The target is the bacterial AmmeMemoRadiSam system protein A.

Target sequence: MPADRNRTDHQNDAIAGLLVPIARHSIQHGLRSNSPRSIKASDLPLEIRAPGASFVTLKIGERLRGCIGTLEAHQPLGLDVNHNAYKAAFSDPRFPPLNINECGNLNIHISILTAPVPFPAQSEQDLLRQIRPKQDGLYLTYANNRATFLPSVWSIFPDPNRFVNELKIKAGLPADFWSDEIQFQRYTVIDVDAGTL

Starting nanobody sequence: QVQLVESGGGLVQAGGSLRLSCAASGSTSNIFMMGWYRQAPGKQRELVAAIFSSGYLKYGDFVKGRFTISRGNAKNTVYLQMNSLSVEDTAVYYCAALDFGPANRLLEYWGQGTQVTVSS

A model of the two together, with the target as the first chain:
Amino acid sequence: MPADRNRTDHQNDAIAGLLVPIARHSIQHGLRSNSPRSIKASDLPLEIRAPGASFVTLKIGERLRGCIGTLEAHQPLGLDVNHNAYKAAFSDPRFPPLNINECGNLNIHISILTAPVPFPAQSEQDLLRQIRPKQDGLYLTYANNRATFLPSVWSIFPDPNRFVNELKIKAGLPADFWSDEIQFQRYTVIDVDAGTL
Amino acid sequence: QVQLVESGGGLVQAGGSLRLSCAASGSTSNIFMMGWYRQAPGKQRELVAAIFSSGYLKYGDFVKGRFTISRGNAKNTVYLQMNSLSVEDTAVYYCAALDFGPANRLLEYWGQGTQVTVSS
């Protein structure tokens, strides 16, 4: 337990140390050049070259200023962060492009999703017993109905039964729906505070 | 972008009532939750009441049946009926909204707040 925790914390610290500059440089480059920073995958350190999914969230004070992310890994983690940081700052359609006057108070947060793994359960009660509040993201699939809640949603629905029922509703299913054909996957999120720009 | 504008705050005597309203404008079609938080000087912001797109209602423990959240005819307006007010209810009341952006990330929007002052 302690050795595994220490090894995991060291790996997360190393990845954070590599991703924080990428996110910062992506935004700084966008301010100067009005274009995304170009990075070759072969120039990335090995630790962030494997495919990965990330979210970059920007805030000024407590107010959301931009948030762009990737649910399913499709490109190297380092490139994903570079892309999402730029888009969060300059291409989030909910906000005007970031300007230099905003930068002194811009807080950057990076979220890294672990790969979803099958979450078998013998029944709904079994699912509710196994799920870990504040840790598990949950992916639901039933035929063409699908949805996910990131772990941060536990702050809204701390009770597992409500959490799962609301996920069903988000997927387009009744709150009390259950079928042995429902497929669940679980994942977690590694959070990295990159501080102010 | 979602913008939230609160109204209805003011001064009221203990035992009295107030009705707060919050109007959302902008890109409101994906709002998952609207609700009310409050913050008294020197205290942490705390949930007062929330209404979710599912119809689920959530209240802070201190409400104890005194407050009721409801939705206007248009989905973009929520109300907080506050009854049996006491001096402990004095705070700035903030409207909040949550949506799930294209990336399934919880996105928080906040109003500027409306002052509620309860006099003894």
């Amino acid at each position: 337990m302690p050795a595994d925790r220490n090894r995991t914390d060291h790996q997360n610290d190393a990845i954070a140390g590599l991703l924080v500059p990428i996110a910062r440089h992506s935004i700084q480059h966008g301010l100067r050049s009005n274009s995304p920073r170009s990075i070759k995958a072969s120039d990335l350190p090995l630790e962030i070259r494997a495919p990965g999914a990330s979210f970059v969230t920007l805030k000024i004070g407590e107010r959301l200023r931009g948030c762009i992310g990737t649910l399913e890994a499709h490109q190297p983690l380092g490139l994903d962060v570079n892309h999402n940081a730029y888009k969060a700052a300059f291409s989030d359609p909910r906000f005007p492009p970031l300007n230099i006057n905003e930068c002194g108070n811009l807080n950057i947060h990076i979220s890294i999703l672990t790969a979803p793994v099958p979450f078998p359960a013998q029944s709904e009660q079994d699912l509710l017993r196994q799920i870990r509040p504040k840790q598990d993201g949950l992916y639901l699939t039933y035929a063409n109905n699908r949805a996910t809640f990131l772990p941060s949603v536990w702050s809204i629905f701390p009770d597992p039964n409500r959490f799962v029922n609301e996920l069903k509703i988000k997927a387009g299913l009744p709150a009390d729906f259950w079928s042995d054909e429902i497929q669940f996957q679980r994942y977690t999120v590694i959070d990295v505070d990159a501080g102010t720009l | 972008q979602v913008q939230l504008v609160e109204s209805g705050g003011g001064l009221v005597q203990a035992g009295g009532s107030l009705r707060l309203s919050c109007a959302a404008s902008g890109s409101t079609s994906n709002i998952f939750m609207m609700g009310w938080y409050r913050q008294a000087p020197g205290k942490q912001r705390e949930l007062v009441a929330a209404i979710f797109s599912s119809g689920y209602l959530k209240y802070g423990d201190f409400v104890k049946g005194r407050f009721t959240i409801s939705r206007g005819n248009a989905k973009n307006t929520v109300y907080l009926q506050m009854n049996s007010l006491s001096v402990e209810d004095t705070a700035v009341y903030y409207c909040a909204a949550l949506d799930f952006g294209p990336a399934n990330r919880l996105l928080e929007y906040w109003g500027q707040g409306t002052q509620v002052t309860v006099s003894s």

Nothing here is measured: every structure and outcome is a computational prediction.

Q: The binder's Y56, in CDR2, rests against target F157 and R162. In the model, does Y56→V tighten or loosen the complex?

A: It loosens the modelled complex greatly, so the starting design remains the current lead. No reliable pose emerges; valine is probably too short to replace the ring.

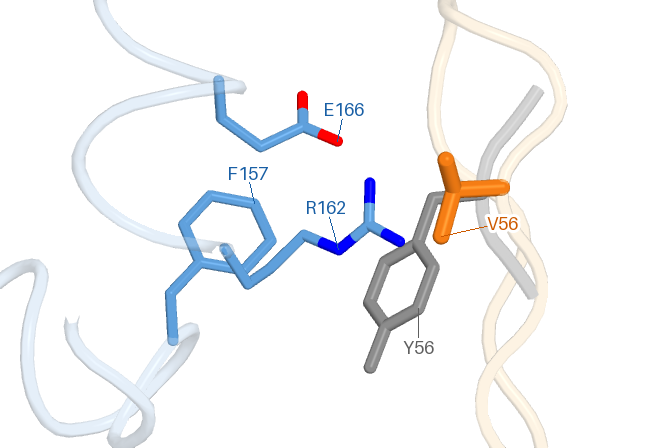
Y56→V overlaid on the earlier pose, with the old side chain gray, the new one orange, and target F157, R162 and E166 blue. Here and below, any dashes link polar atoms that lie close in one sampled model; the description keeps to bonds found in a majority of the models.

Q: In CDR3, the binder's L106 touches target V153. Is L106→E predicted to favour binding?

A: No, it is strongly unfavourable. The binder cannot be placed with confidence, perhaps because a charge is costly beside a nonpolar patch.

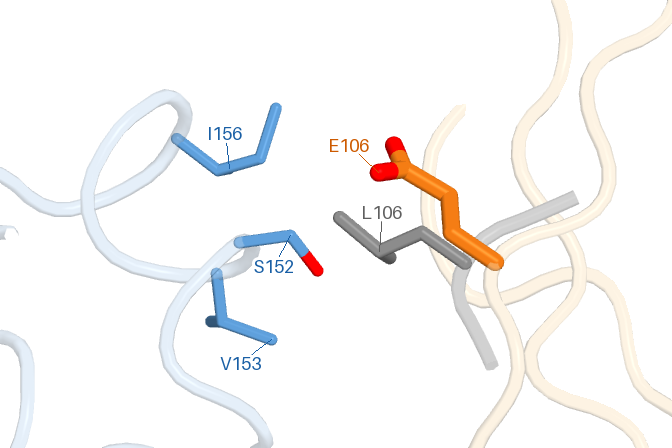
L106→E overlaid on the earlier pose, near target S152, V153 and I156.

Q: S54 in CDR2 hydrogen-bonds to target E166 and lies against I169. Does S54→T reduce the binder's hold?

A: Yes, the predicted hold falls sharply, and the pose becomes uncertain. Threonine keeps a hydroxyl, so its extra methyl may crowd the target helix.

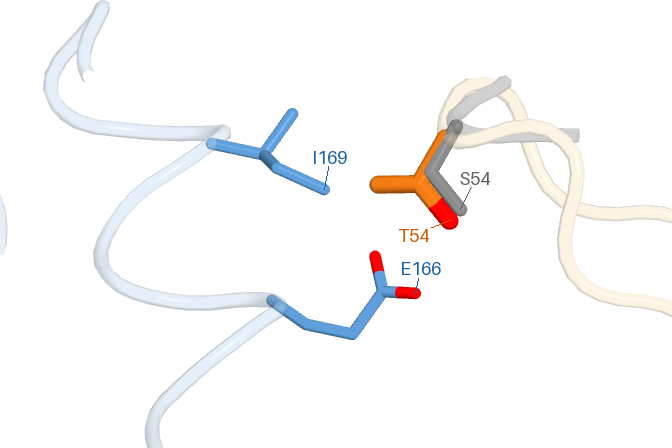
S54→T overlaid on the earlier pose, beside target E166 and I169.

Q: F32 in CDR1 meets target F157. Is the F32→P design a stronger or weaker binder than the current lead?

A: Much weaker, by prediction, with no dependable pose. Proline removes the aromatic ring and constrains the backbone, which may distort CDR1.

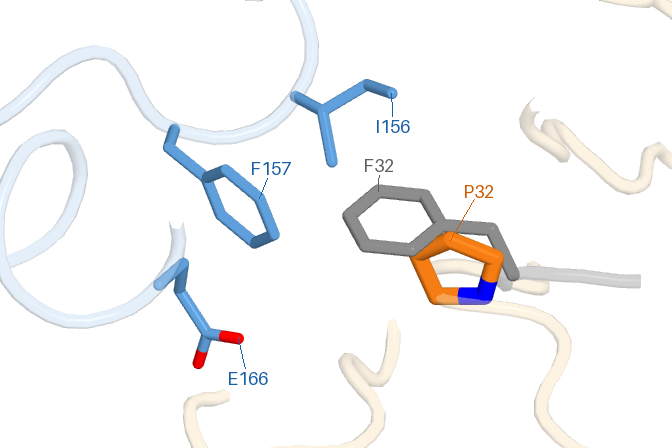
F32→P with target I156, F157 and E166.

Q: F100 in CDR3 sits among target F149, V153 and K170. Say we make F100→M: gain, loss or no real change?

A: A large predicted loss. The model settles on no trustworthy arrangement, suggesting that flexible methionine cannot stand in for a broad, flat ring.

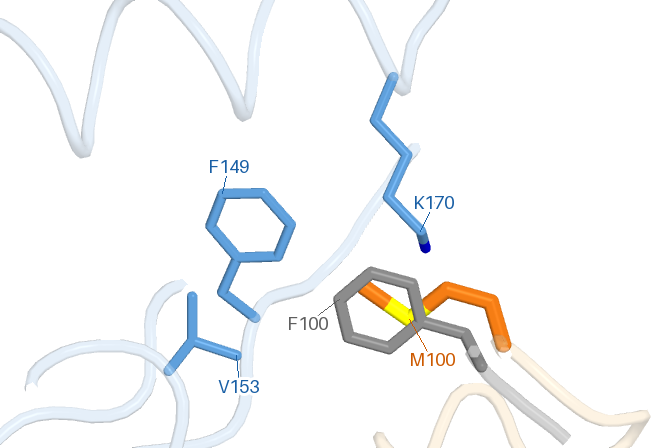
F100→M among target F149, V153 and K170.

Q: K58 in CDR2 hydrogen-bonds to the backbone of target I156, and A103 in CDR3 touches target F55. Do K58→M and A103→G together tighten or loosen the complex?

A: They loosen the modelled complex severely and leave its geometry unresolved. Methionine cannot make lysine's bond, and glycine gives up a methyl while adding flexibility; either could be responsible.

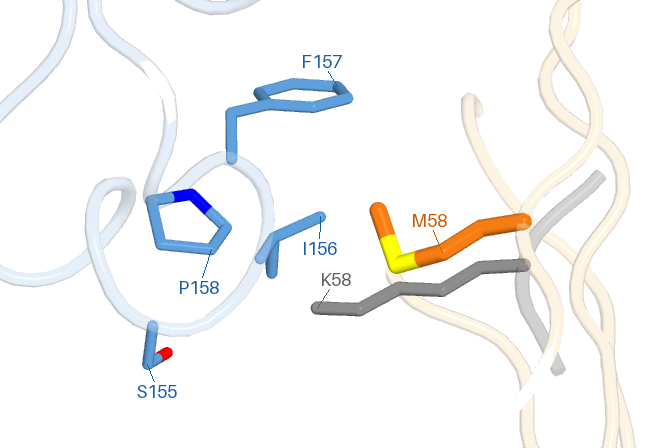
K58→M beside target S155, I156, F157 and P158.

Q: Return to the binder's F100, against target F149, V153 and K170. Is F100→W favourable for binding?

A: Yes, it is predicted to be favourable, and this design becomes the current lead. Tryptophan keeps those neighbours and reaches target F157, probably filling the space better. The pose shifts too: binder F32 leaves target F157, binder N104 leaves target T148, and binder R105 loses its hydrogen bond to target T57 and approaches the target's positive R94.

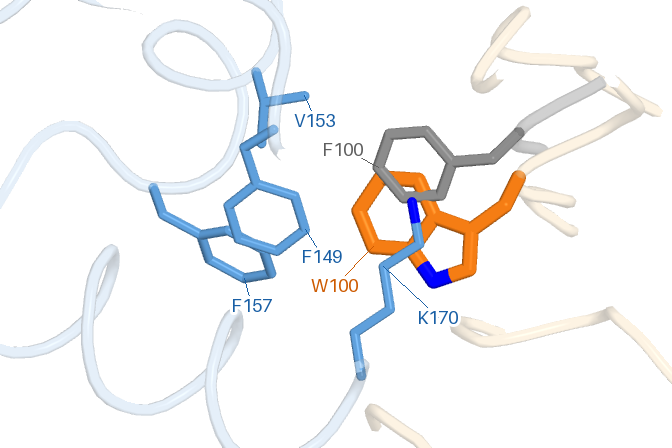
F100→W among target F149, V153, F157 and K170.

Q: R105 in CDR3 now hydrogen-bonds to the target's C67 backbone, touches I68 and forms a salt bridge with D92, close to R94. Does R105→L reduce the hold?

A: No, the predicted hold is about the same, and the current lead keeps arginine. Leucine lies against target C67 and I68. Nonpolar contact and relief from repulsion may offset the lost polar bonds.

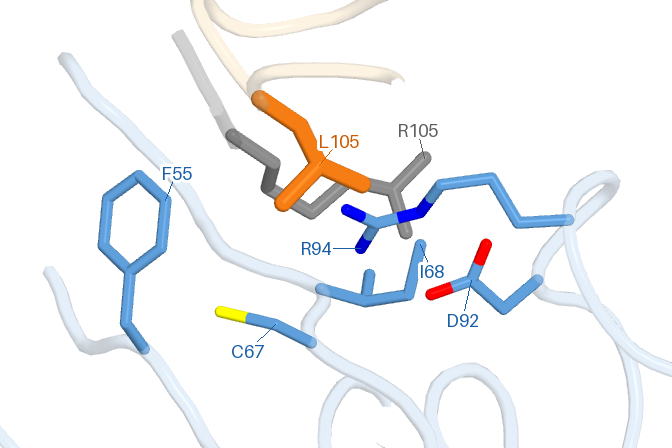
R105→L with target F55, C67, I68, D92 and R94.

Q: In CDR2, F52 contacts target I156 and F157, while its neighbour Y56 contacts target F157 and R162. Is a design with F52→I and Y56→G stronger or weaker?

A: Far weaker in the prediction, which finds no convincing placement. Removing both rings probably strips the cover from target F157, though the edits' effects cannot be separated.

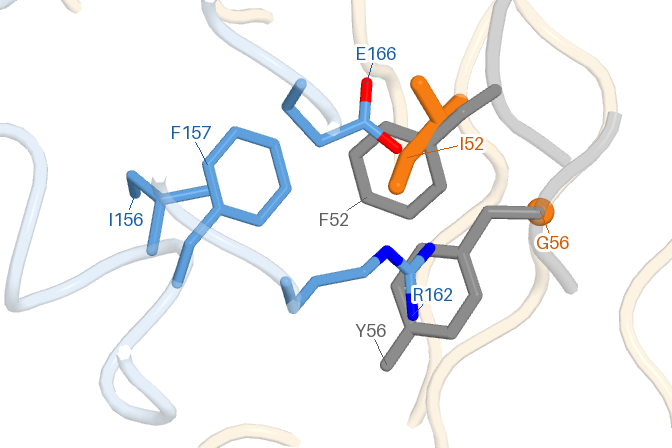
F52→I and Y56→G near target I156, F157, R162 and E166.

Q: The binder's W100 touches target F149, V153, F157 and K170, and its R105 engages target C67, I68 and D92. Say we combine W100→E and R105→W: gain, loss or no real change?

A: A large computed loss. In a shifted pose, binder E100 retains only target K170. Binder W105 spreads over target F55, C67, I68, G69 and L150, and binder F32 meets target F149 and F157. Losing the ring at 100 plausibly outweighs these additions, but neither edit is tested alone.

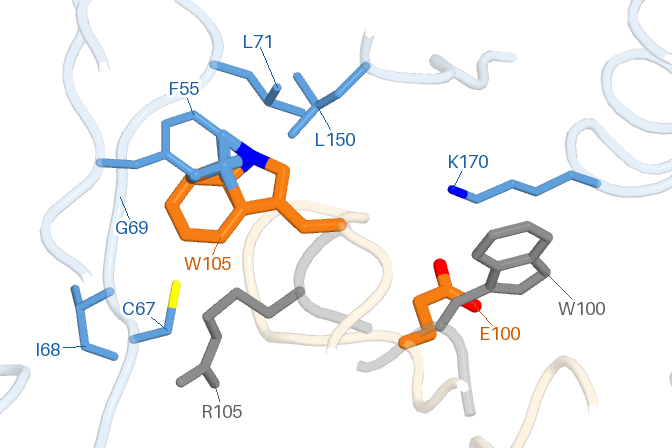
W100→E and R105→W with target F55, C67, I68, L150 and K170.

Q: L98 in CDR3 only grazes target I156. Does L98→V tighten or loosen the complex?

A: It loosens the modelled complex drastically, leaving the pose in doubt. So faint a contact does not explain the result.

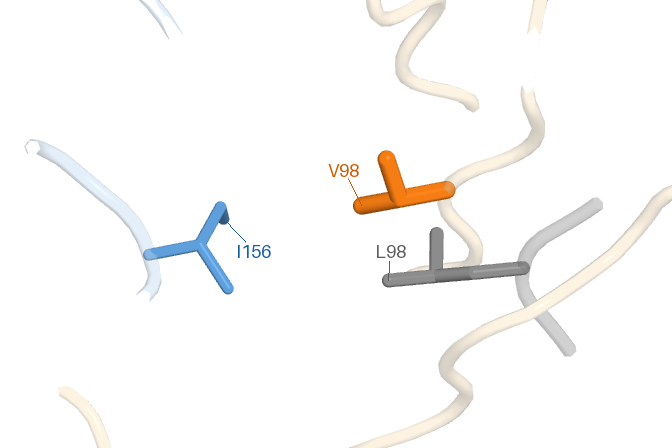
L98→V beside target I156.

Q: L107 in CDR3 leans on R94 in a target loop. Is L107→D a favourable edit?

A: Yes, the prediction is highly favourable, and D107 joins W100 in the current lead. Aspartate forms a salt bridge with target R94, while binder N104 and L106 regain target T148 and V153, respectively. A negative charge likely suits this arginine better than a hydrocarbon does, especially with the binder's positive R105 nearby.

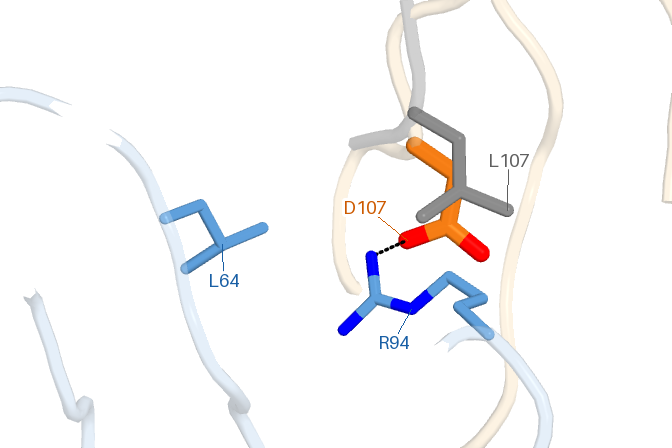
L107→D with target L64 and R94.

Q: The binder's Y56 still rests on target F157 and R162. Does Y56→E reduce the hold?

A: Yes, the predicted hold is greatly reduced. Glutamate forms a salt bridge with target R162, but leaves F157 and sits near the negative E166. Binder S54 loses target E166 and I169, and binder K58 loses its bond to target I156. New contacts from binder Q1 to target P93 and binder Y109 to target R94 do not compensate. As with valine, the missing ring seems to matter, here probably compounded by repulsion.

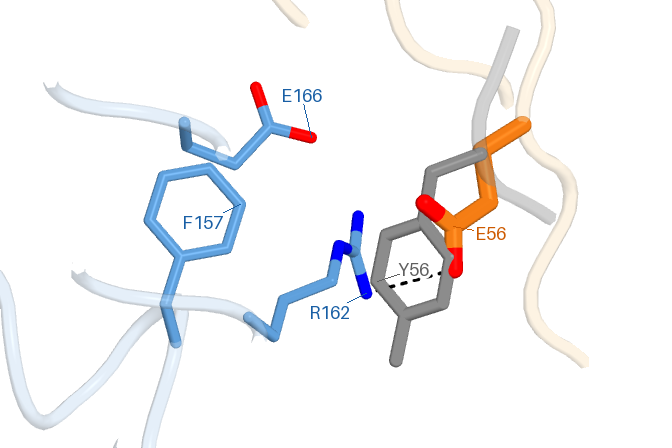
Y56→E with target F157, R162 and E166.

Q: In the current lead, R105 hydrogen-bonds to the target's C67 backbone, near R94. Is the R105→S design stronger or weaker?

A: It is predicted to be much weaker. Serine just brushes target C67 and L150. Leucine also lacks arginine's bond yet is tolerated, albeit in an earlier lead, so lost bulk is the likelier cause.

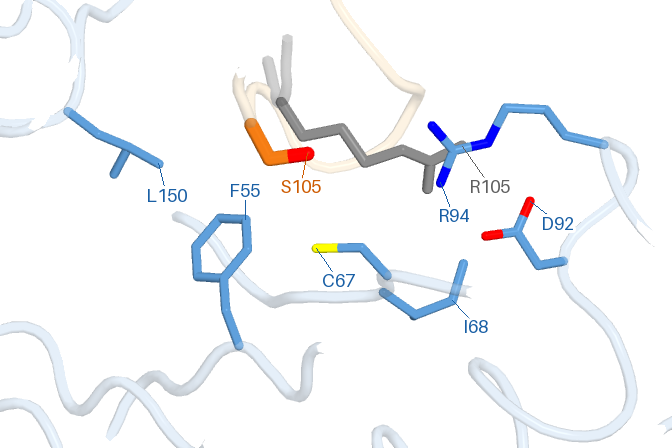
R105→S with target C67, I68, D92, R94 and L150.

Q: In CDR3, N104 touches target T148 and hydrogen-bonds to K170, while the binder's L106 contacts target V153 and I156. Say we introduce N104→D and L106→V: gain, loss or no real change?

A: A predicted gain, and both edits are kept. Binder D104 stays against target T148 and forms a salt bridge with K170. Binder V106 retains only target I156, which binder F32 now touches too. The new charge pair is a plausible cause, but neither edit can be credited alone.

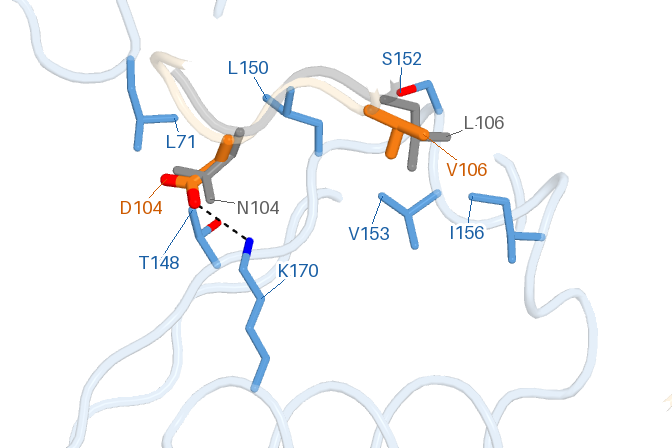
N104→D and L106→V with target T148, V153, I156 and K170.

The best design overall carries F100→W, N104→D, L106→V and L107→D. It is predicted to bind far better than the start, with a confidently modelled interface.

Final sequence: QVQLVESGGGLVQAGGSLRLSCAASGSTSNIFMMGWYRQAPGKQRELVAAIFSSGYLKYGDFVKGRFTISRGNAKNTVYLQMNSLSVEDTAVYYCAALDWGPADRVDEYWGQGTQVTVSS

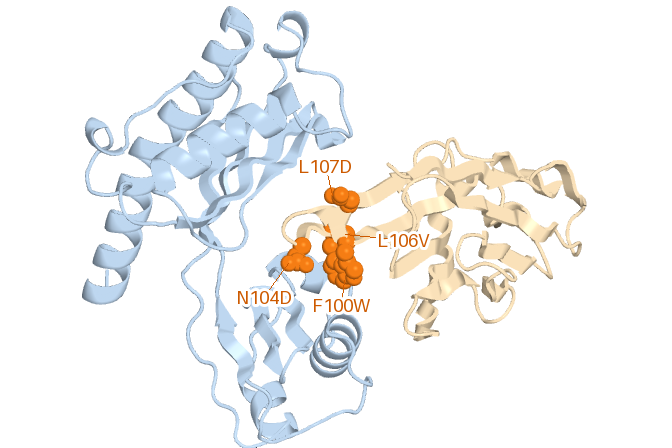
The whole final complex, target pale blue and binder pale orange, with side chains that differ from the start as orange spheres.

What, then, does this target want? The predictions favour aromatic and nonpolar cover over its F149, V153, I156 and F157. On the binder, that means tryptophan at 100, tyrosine at 56 and leucine at 98, with F32 and F52 retained and a nonpolar residue at 106. Around that core, they favour aspartate at 107 facing target R94, and possibly aspartate at 104 facing target K170. They also favour a small serine at 54 for target E166 and a sizeable side chain at 105 beside target C67. Binder K58 and A103 stay, though they are tested only together.

The predictions argue against shrinking or removing the rings, and against proline at 32, threonine at 54, valine at 98 and serine at 105. Acids need careful placement: designs with glutamate at 56, 100 or 106 all fare badly in the model, even when a salt bridge forms. Negative charge appears to help where it meets a positive target residue without uncovering the nonpolar core.